The starting design was a 122-residue nanobody (VHH), modelled with its framework face and all three CDRs against a bacterial DUF4258 domain-containing protein.

Target sequence: MKHIIFSDHALKQMLERGASREEIIQTIRHGERIPAKHGRMSYRHNFQHNGDWGGKFYRVKQVMPIVKEEKSVIVVTVYVFYF

Starting nanobody: DVQLVESGGGLVQPGGSLRLSCAASGFTFRRVYMGWFRQAPGKEREFIGAISGGDGTTWYAYSEKGRFTISRDNSKNTLYLQMNSLRPEDTAVYYCAAGAFRFSSPSFELYWGQGTLVTVSS

In silico complex, binder last:
């Protein structure tokens, strides 16, 4: 398995968007692999959330890192969706 | 109403230590990702590090080199930043931040405190 490296931008986005290192790693290793722009790849995985945040209830948290796949997997950015 | 109030800033000599606090209210503190940023005069706001909600896992910007430690006390709804081996380059306004979320939005906003000034000078 390739080593996973987080860019400084991705580390900041983990805070901004509410994604943990573990969730991102699980998504890259077990999630759906989808081509992204500019020769990058995305991975997508849904997590059970079933909880409140800011007074609203969400069932699902989807974590979607965008990566460069070289000798290592470099996490460039992270998107997070709740629904 | 979300409120974040930083405290503990002040004047400190190079090599010294400070602990900053951020008192939080208006949300379920233990579940919220929290972080610290700083902004030196004339510079962009810089990410220092963050701590997750739930398990309290921390992560830091690579530039930190291990001098700063983030922790939280869920019983006091308070986030901390322990700063050691302070240098003049650490002079900045330090901001506490709380992770926001948006349904189906790739764009998130952080909730910000007002900041506390740290000056490192002989």
């Amino acid at each position: 398995m390739k080593h996973i490296i987080f860019s400084d931008h991705a580390l900041k986005q983990m805070l901004e968007r509410g994604a943990s290192r573990e969730e991102i790693i699980q998504t890259i290793r077990h999630g759906e692999r989808i081509p992204a722009k500019h020769g990058r790849m995305s991975y997508r995985h849904n997590f059970q959330h079933n909880g409140d945040w800011g007074g609203k209830f969400y069932r699902v948290k989807q974590v979607m890192p965008i990566v460069k796949e070289e000798k290592s997997v470099i996490v460039v950015t992270v998107y997070v969706f709740y629904f | 109403d979300v409120q974040l109030v930083e405290s503990g800033g002040g004047l400190v000599q190079p090599g010294g230590s400070l602990r900053l606090s951020c008192a939080a209210s208006g949300f379920t503190f233990r579940r919220v990702y929290m972080g610290w940023f700083r902004q030196a005069p004339g510079k962009e706001r810089e990410f220092i590090g963050a701590i997750s909600g739930g398990d309290g896992t921390t992560w830091y910007a690579y530039s930190e080199k291990g001098r700063f430690t983030i922790s939280r006390d869920n019983s006091k709804n308070t986030l901390y930043l322990q700063m050691n081996s302070l240098r003049p380059e650490d002079t900045a306004v330090y901001y506490c931040a709380a992770g926001a979320f948006r349904f189906s939005s790739p764009s998130f906003e952080l909730y910000w405190g007002q900041g506390t000034l740290v000056t490192v000078s002989s």

Numbering runs sequentially along each chain and follows no antibody scheme. The target presented L15 on a helix, surrounded by the binder's Y33 (CDR1), F37 and F47 (framework), A50 and W59 (CDR2), and L110 (CDR3). Framework Y62 lay against target F6, D8 and L11, while three CDR3 phenylalanines reached target R17, Y58, Y82 and F83. All structures and binding effects described here were computed, not measured.

The first mutant, F108I, replaced a CDR3 ring that rested on target R17. It was classified, by prediction, as strongly affinity-reducing. No reliable pose emerged, suggesting that this version of the loop needed the ring's support.

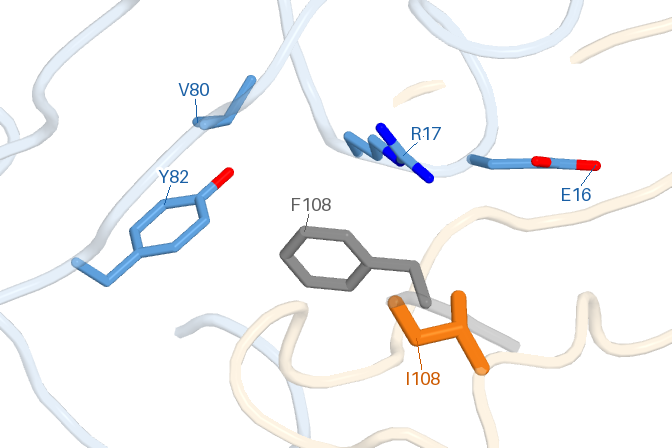
F108I near target E16, R17, V80 and Y82, with the old side chain gray, the new one orange and target residues blue. Throughout, dashed lines are the polar contacts of just the one model drawn; the text follows the consensus of the predictions, so the two can differ.

Y33F removed the hydroxyl from a tyrosine that covered target L15, G18 and A19 and hydrogen-bonded to the S20 backbone. The predicted interaction suffered badly, and the binder could not be placed with confidence. Since phenylalanine keeps the ring, the hydroxyl probably mattered.

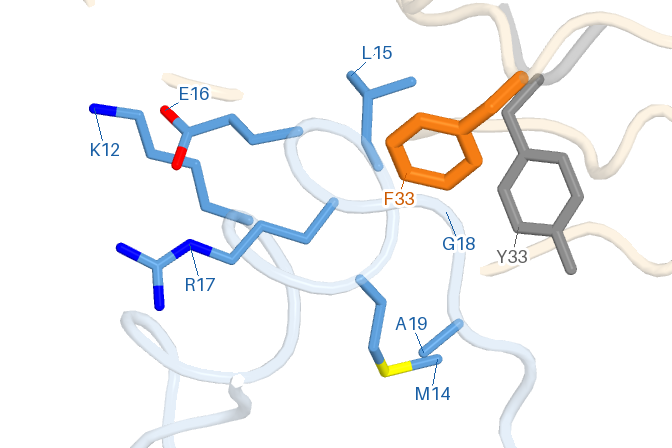
Y33F laid onto the earlier pose, near target L15, G18 and A19.

L110Q put an amide where leucine had lain against target L15 and E16. The modelled association seemed to deteriorate sharply, leaving no dependable pose. A polar group was presumably a poor neighbour for the target's leucine.

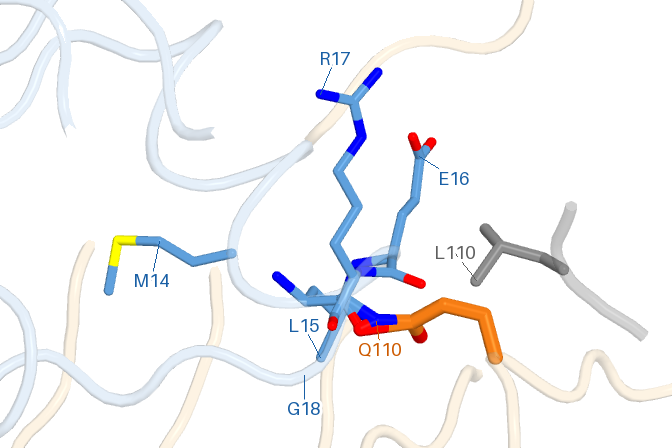
L110Q beside target M14 through G18.

T57S+F101G altered a CDR2 threonine with no lasting contact and removed a CDR3 ring from target Y58 and Y82. Predicted affinity was higher than the start's, and this mutant became the incumbent. S57 grazed target S20, and G101 made no steady contact. Glycine may have let the loop settle differently, but neither mutation could be credited alone.

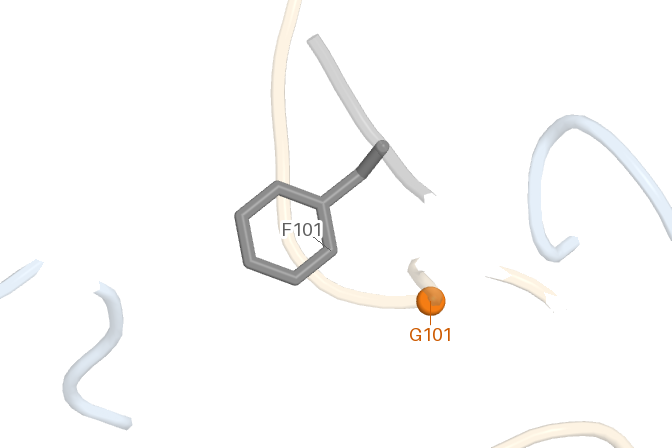
F101G, with the old binder laid onto the new pose and no target residue close enough to draw.

S52N enlarged a CDR2 serine that just brushed target S20. Put simply, the binder was predicted to stick less tightly. N52 found no stable partner, and binder Y62 left target L11, although contacts formed elsewhere with target M14 and D8. The larger side chain may have unsettled the fit.

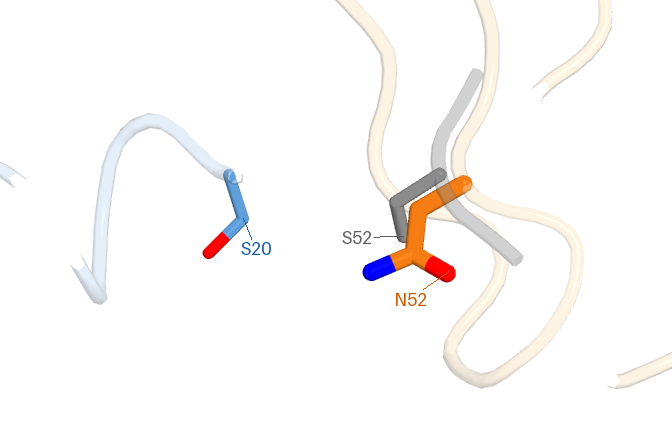
S52N beside target S20.

Y33V+F108Y changed both the ring on target R17 and the tyrosine over L15, which in the incumbent hydrogen-bonded to target E23 as well as S20. Binding probably deteriorated, by the computed ranking. In a shifted pose, V33 kept the nonpolar contacts but neither hydrogen bond, while Y108 added target Y79 and a bond to the V80 backbone. Binder W59 lost its hold on target L15. The gains, which included contacts at target W53 and G54, apparently failed to repay the losses.

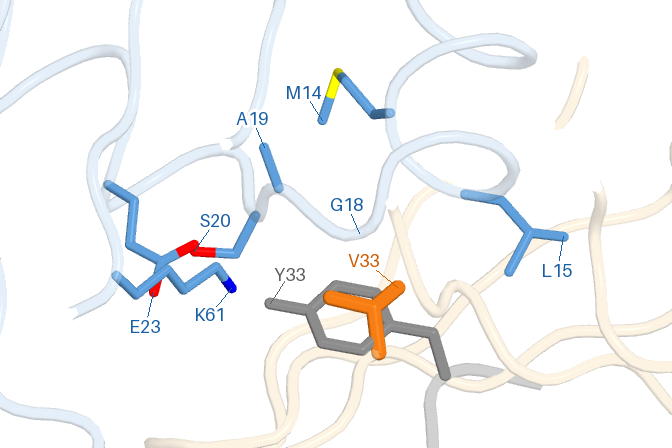
Y33V among target L15, G18, A19, S20 and E23.

F108I was then made on the incumbent, again removing the ring from target R17. Its predicted classification was roughly affinity-neutral, and it was not kept. I108 had no persistent contact, so the ring's importance seemed to depend on the surrounding sequence, which now included T57S+F101G.

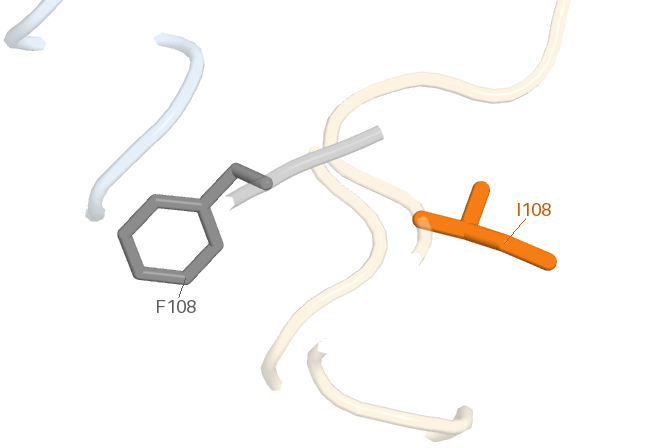
F108I, with the old binder laid onto the new pose and no target residue within drawing range.

A50M+P106D lengthened an alanine that touched target L15 and replaced a CDR3 proline lacking any steady contact. The modelled interaction suffered greatly, with no trustworthy pose. Methionine may have crowded the target leucine, though the new charge or the lost proline rigidity could also have been responsible.

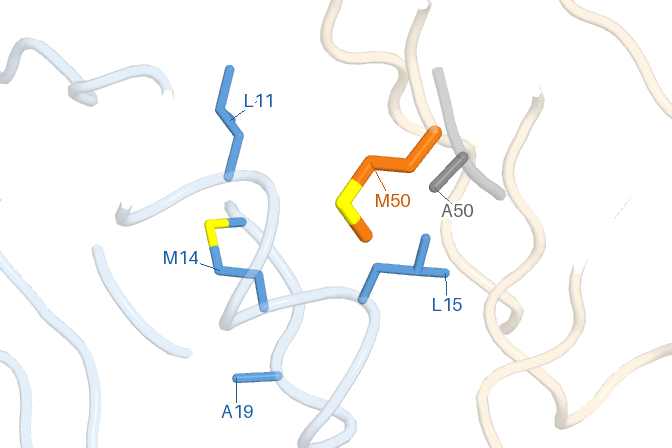
A50M near target L11, M14, L15 and A19.

Y33G stripped away the side chain that covered target L15, G18 and A19 and bonded to S20 and E23. Association seemed to weaken severely in the prediction, and no clear pose remained. Glycine offered neither ring nor hydroxyl, probably leaving a gap beside the target helix.

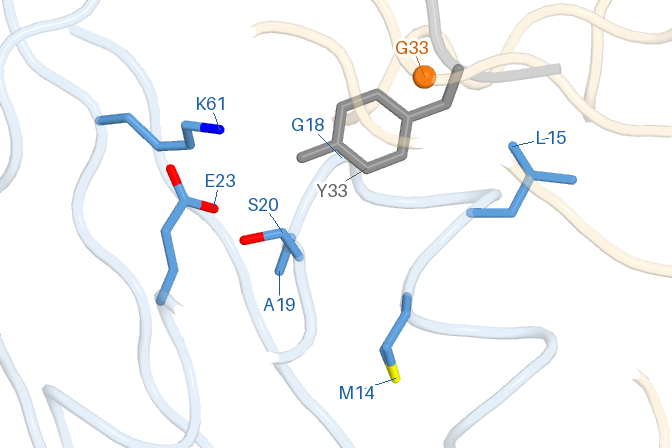
Y33G facing target L15, G18, A19, S20 and E23.

L110H exchanged the leucine on target L15 and E16 for an imidazole. Computed affinity was far lower than the incumbent's, and placement was uncertain. As with glutamine, a more polar side chain appeared unable to stand in for aliphatic packing.

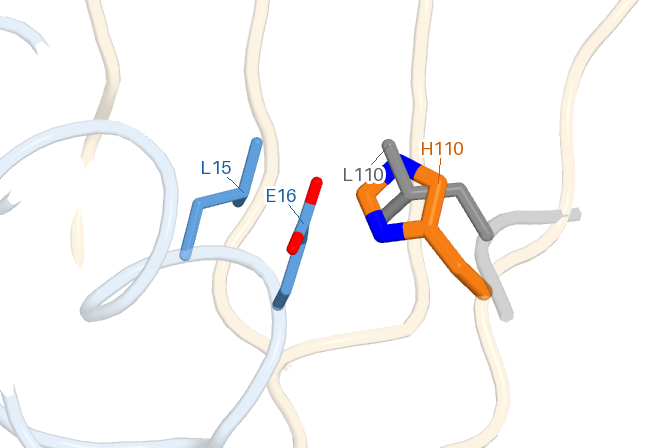
L110H beside target L15 and E16.

W59Y shrank a ring system that spanned target L11, M14 and L15 and hydrogen-bonded to the L11 backbone. In plain terms, this binder was expected to hold on less tightly. Y59 bonded to the backbones of both L11 and L15 but no longer packed against L15, and binder Y62 lost target F6 and L11. The indole's breadth seemed worth more than an added hydrogen bond.

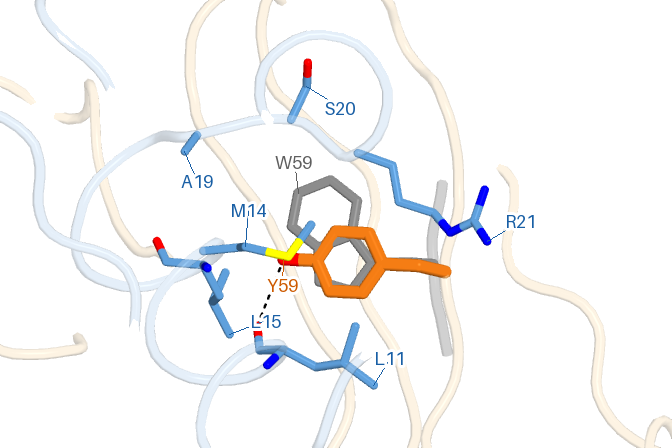
W59Y near target L11, M14 and L15.

Y33D placed a carboxylate where tyrosine had met target L15, G18, A19, S20 and E23. Modelled binding probably fell a long way, and no credible pose was found. Besides losing the ring, the mutation may have brought negative charge too close to target E23.

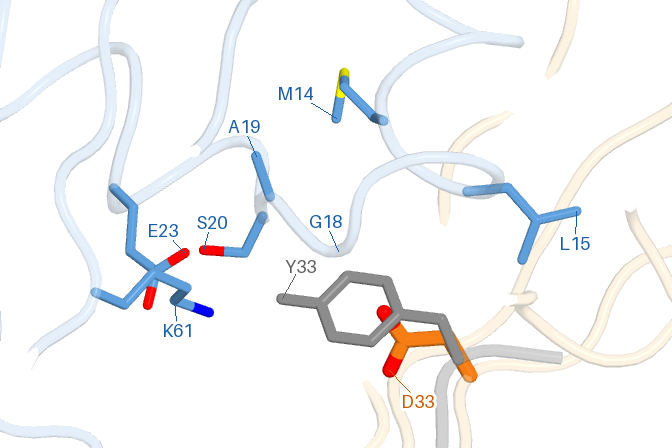
Y33D near target L15, S20, E23 and K61.

G101P+R102K changed two CDR3 neighbours, a glycine without steady contacts and an arginine that skimmed target H49, D52, W53 and G54. The prediction classed the pair as strongly affinity-reducing. Yet P101 lay against target W53, Y58 and Y82, K102 brushed Y82, and CDR1 gained contacts at W53 and G54. These contacts did not explain the result, though proline may have constrained the loop unfavourably.

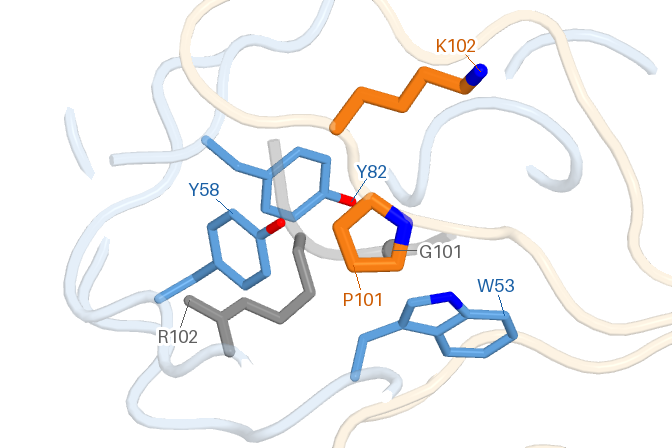
G101P+R102K, with the old binder laid onto the new pose, near target W53, Y58 and Y82.

Y33A left only a methyl in place of the tyrosine that reached from target L15 to E23. The computed interaction suffered heavily and yielded no convincing pose. Together with the other replacements, this suggested that the position needed both bulk and a hydrogen-bonding tip.

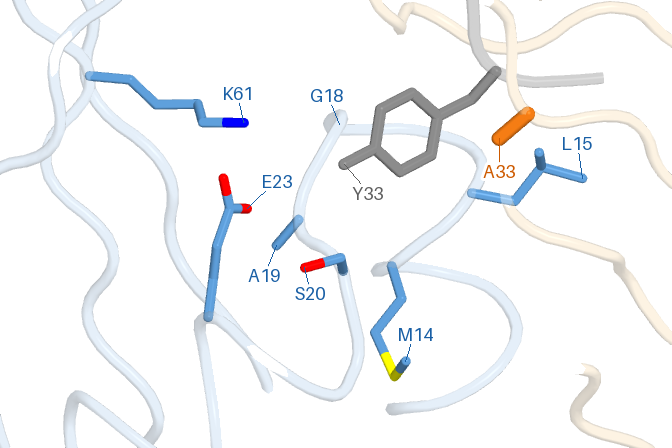
Y33A opposite target L15, G18, A19, S20 and E23.

R102I removed the charge from the CDR3 residue in glancing contact with target H49, D52, W53 and G54. Predicted association seemed to improve, and the mutation joined the incumbent. I102 made no lasting contact itself, but binder S104 now nestled against target G54 with a backbone-to-backbone hydrogen bond. The benefit was probably indirect, arising from the shape of the loop.

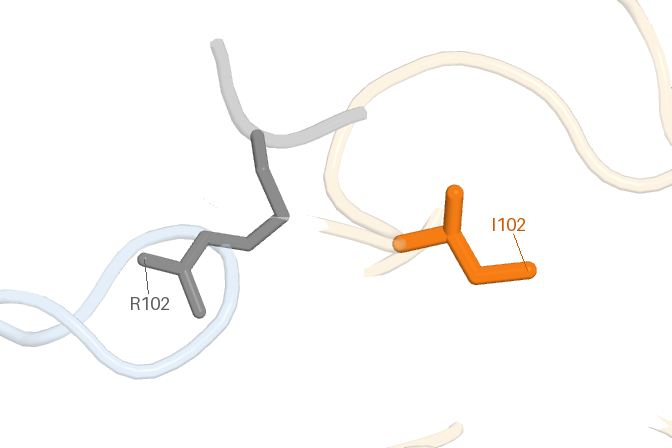
R102I, with the old binder laid onto the new pose and no target residue near enough to show.

R31H replaced a CDR1 arginine that leaned on target D52 and bonded to its backbone. Predicted affinity was similar to the incumbent's, and arginine stayed. H31 only grazed target D52 and W53, implying that the original contact contributed little at this stage.

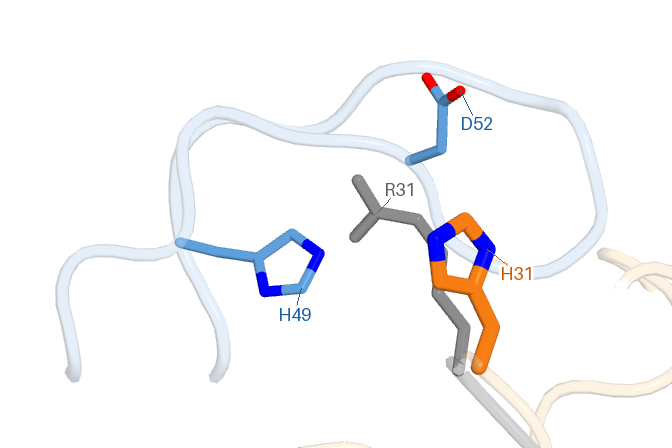
R31H beside target H49 and D52.

W59Y+S104M altered the tryptophan, now touching target L11, M14, L15, S20 and R21, and the serine on target G54. Simply stated, the binder was predicted to stick far less tightly, and it had no well-defined pose. W59Y had already been unfavourable alone, and methionine may also have obstructed the close approach to G54.

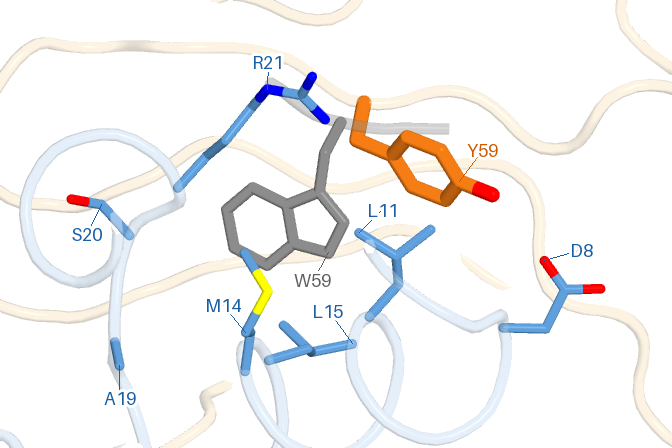
W59Y among target L11, M14, L15, S20 and R21.

F103S removed a CDR3 ring that by now made only slight contact with target G54. Binding probably improved in the model, and this mutant became the incumbent. S103 lightly touched target W53 and G54, while neighbouring S104 gained packing against target Y58. Shedding an underused hydrophobic group may have let the loop lie closer.

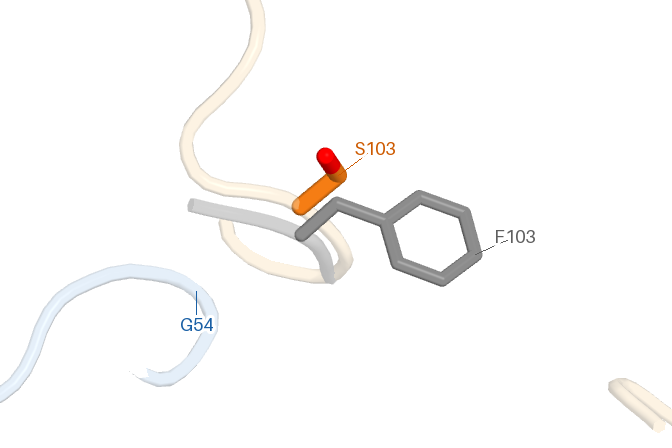
F103S beside target G54.

A100V+S104F enlarged two small CDR3 residues. A100 was bonded backbone to backbone with target L15 and touched R17 and W53, while S104 was likewise bonded to target G54 and touched K56 and Y58. The computed classification was strongly affinity-reducing. Neither new residue kept a steady contact, and binder Y33 traded target G18 and W53 interactions for S20 and E23. Bulk at one or both sites probably held the backbones apart.

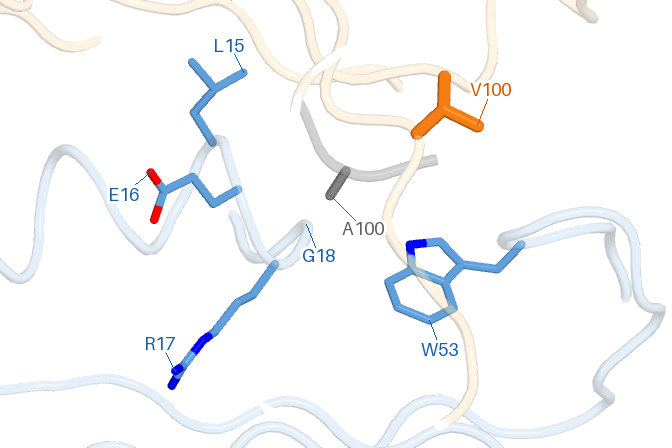
A100V near target L15, R17 and W53.

The best design overall was T57S+F101G+R102I+F103S, which had a confidently modelled interface and was predicted to bind far better than the start.

Final nanobody: DVQLVESGGGLVQPGGSLRLSCAASGFTFRRVYMGWFRQAPGKEREFIGAISGGDGSTWYAYSEKGRFTISRDNSKNTLYLQMNSLRPEDTAVYYCAAGAGISSSPSFELYWGQGTLVTVSS

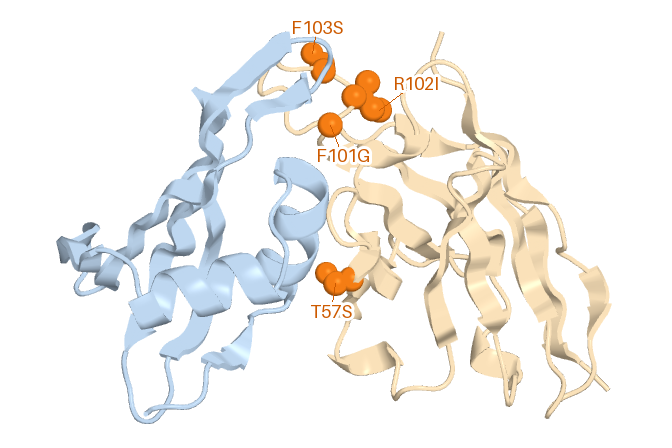
The whole final complex, with the target pale blue, the binder pale orange and side chains that differ from the start as orange spheres.

The predictions favoured a binder that enclosed target L15 and its helix with largely nonpolar side chains: a broad indole at 59, leucine at 110, a small residue at 50, and the framework aromatics F37, F47 and Y62, which were never varied. At binder position 33 they favoured tyrosine, whose ring finally met target L15, G18, A19 and W53, with hydrogen bonds to the G18 backbone and K61. Binder R31, salt-bridged to target D52, and F108, resting on target R17, completed the interface, although each was replaceable in one background.

In CDR3, the favoured arrangement had glycine at 101, isoleucine at 102 and serine at 103, flanked by small residues at 100 and 104 whose backbones could bond to target L15 and G54. The predictions argued against polar residues at 110, any tested replacement of Y33 or W59, and the combinations that added bulk at 50, 100 or 104 or put proline at 101.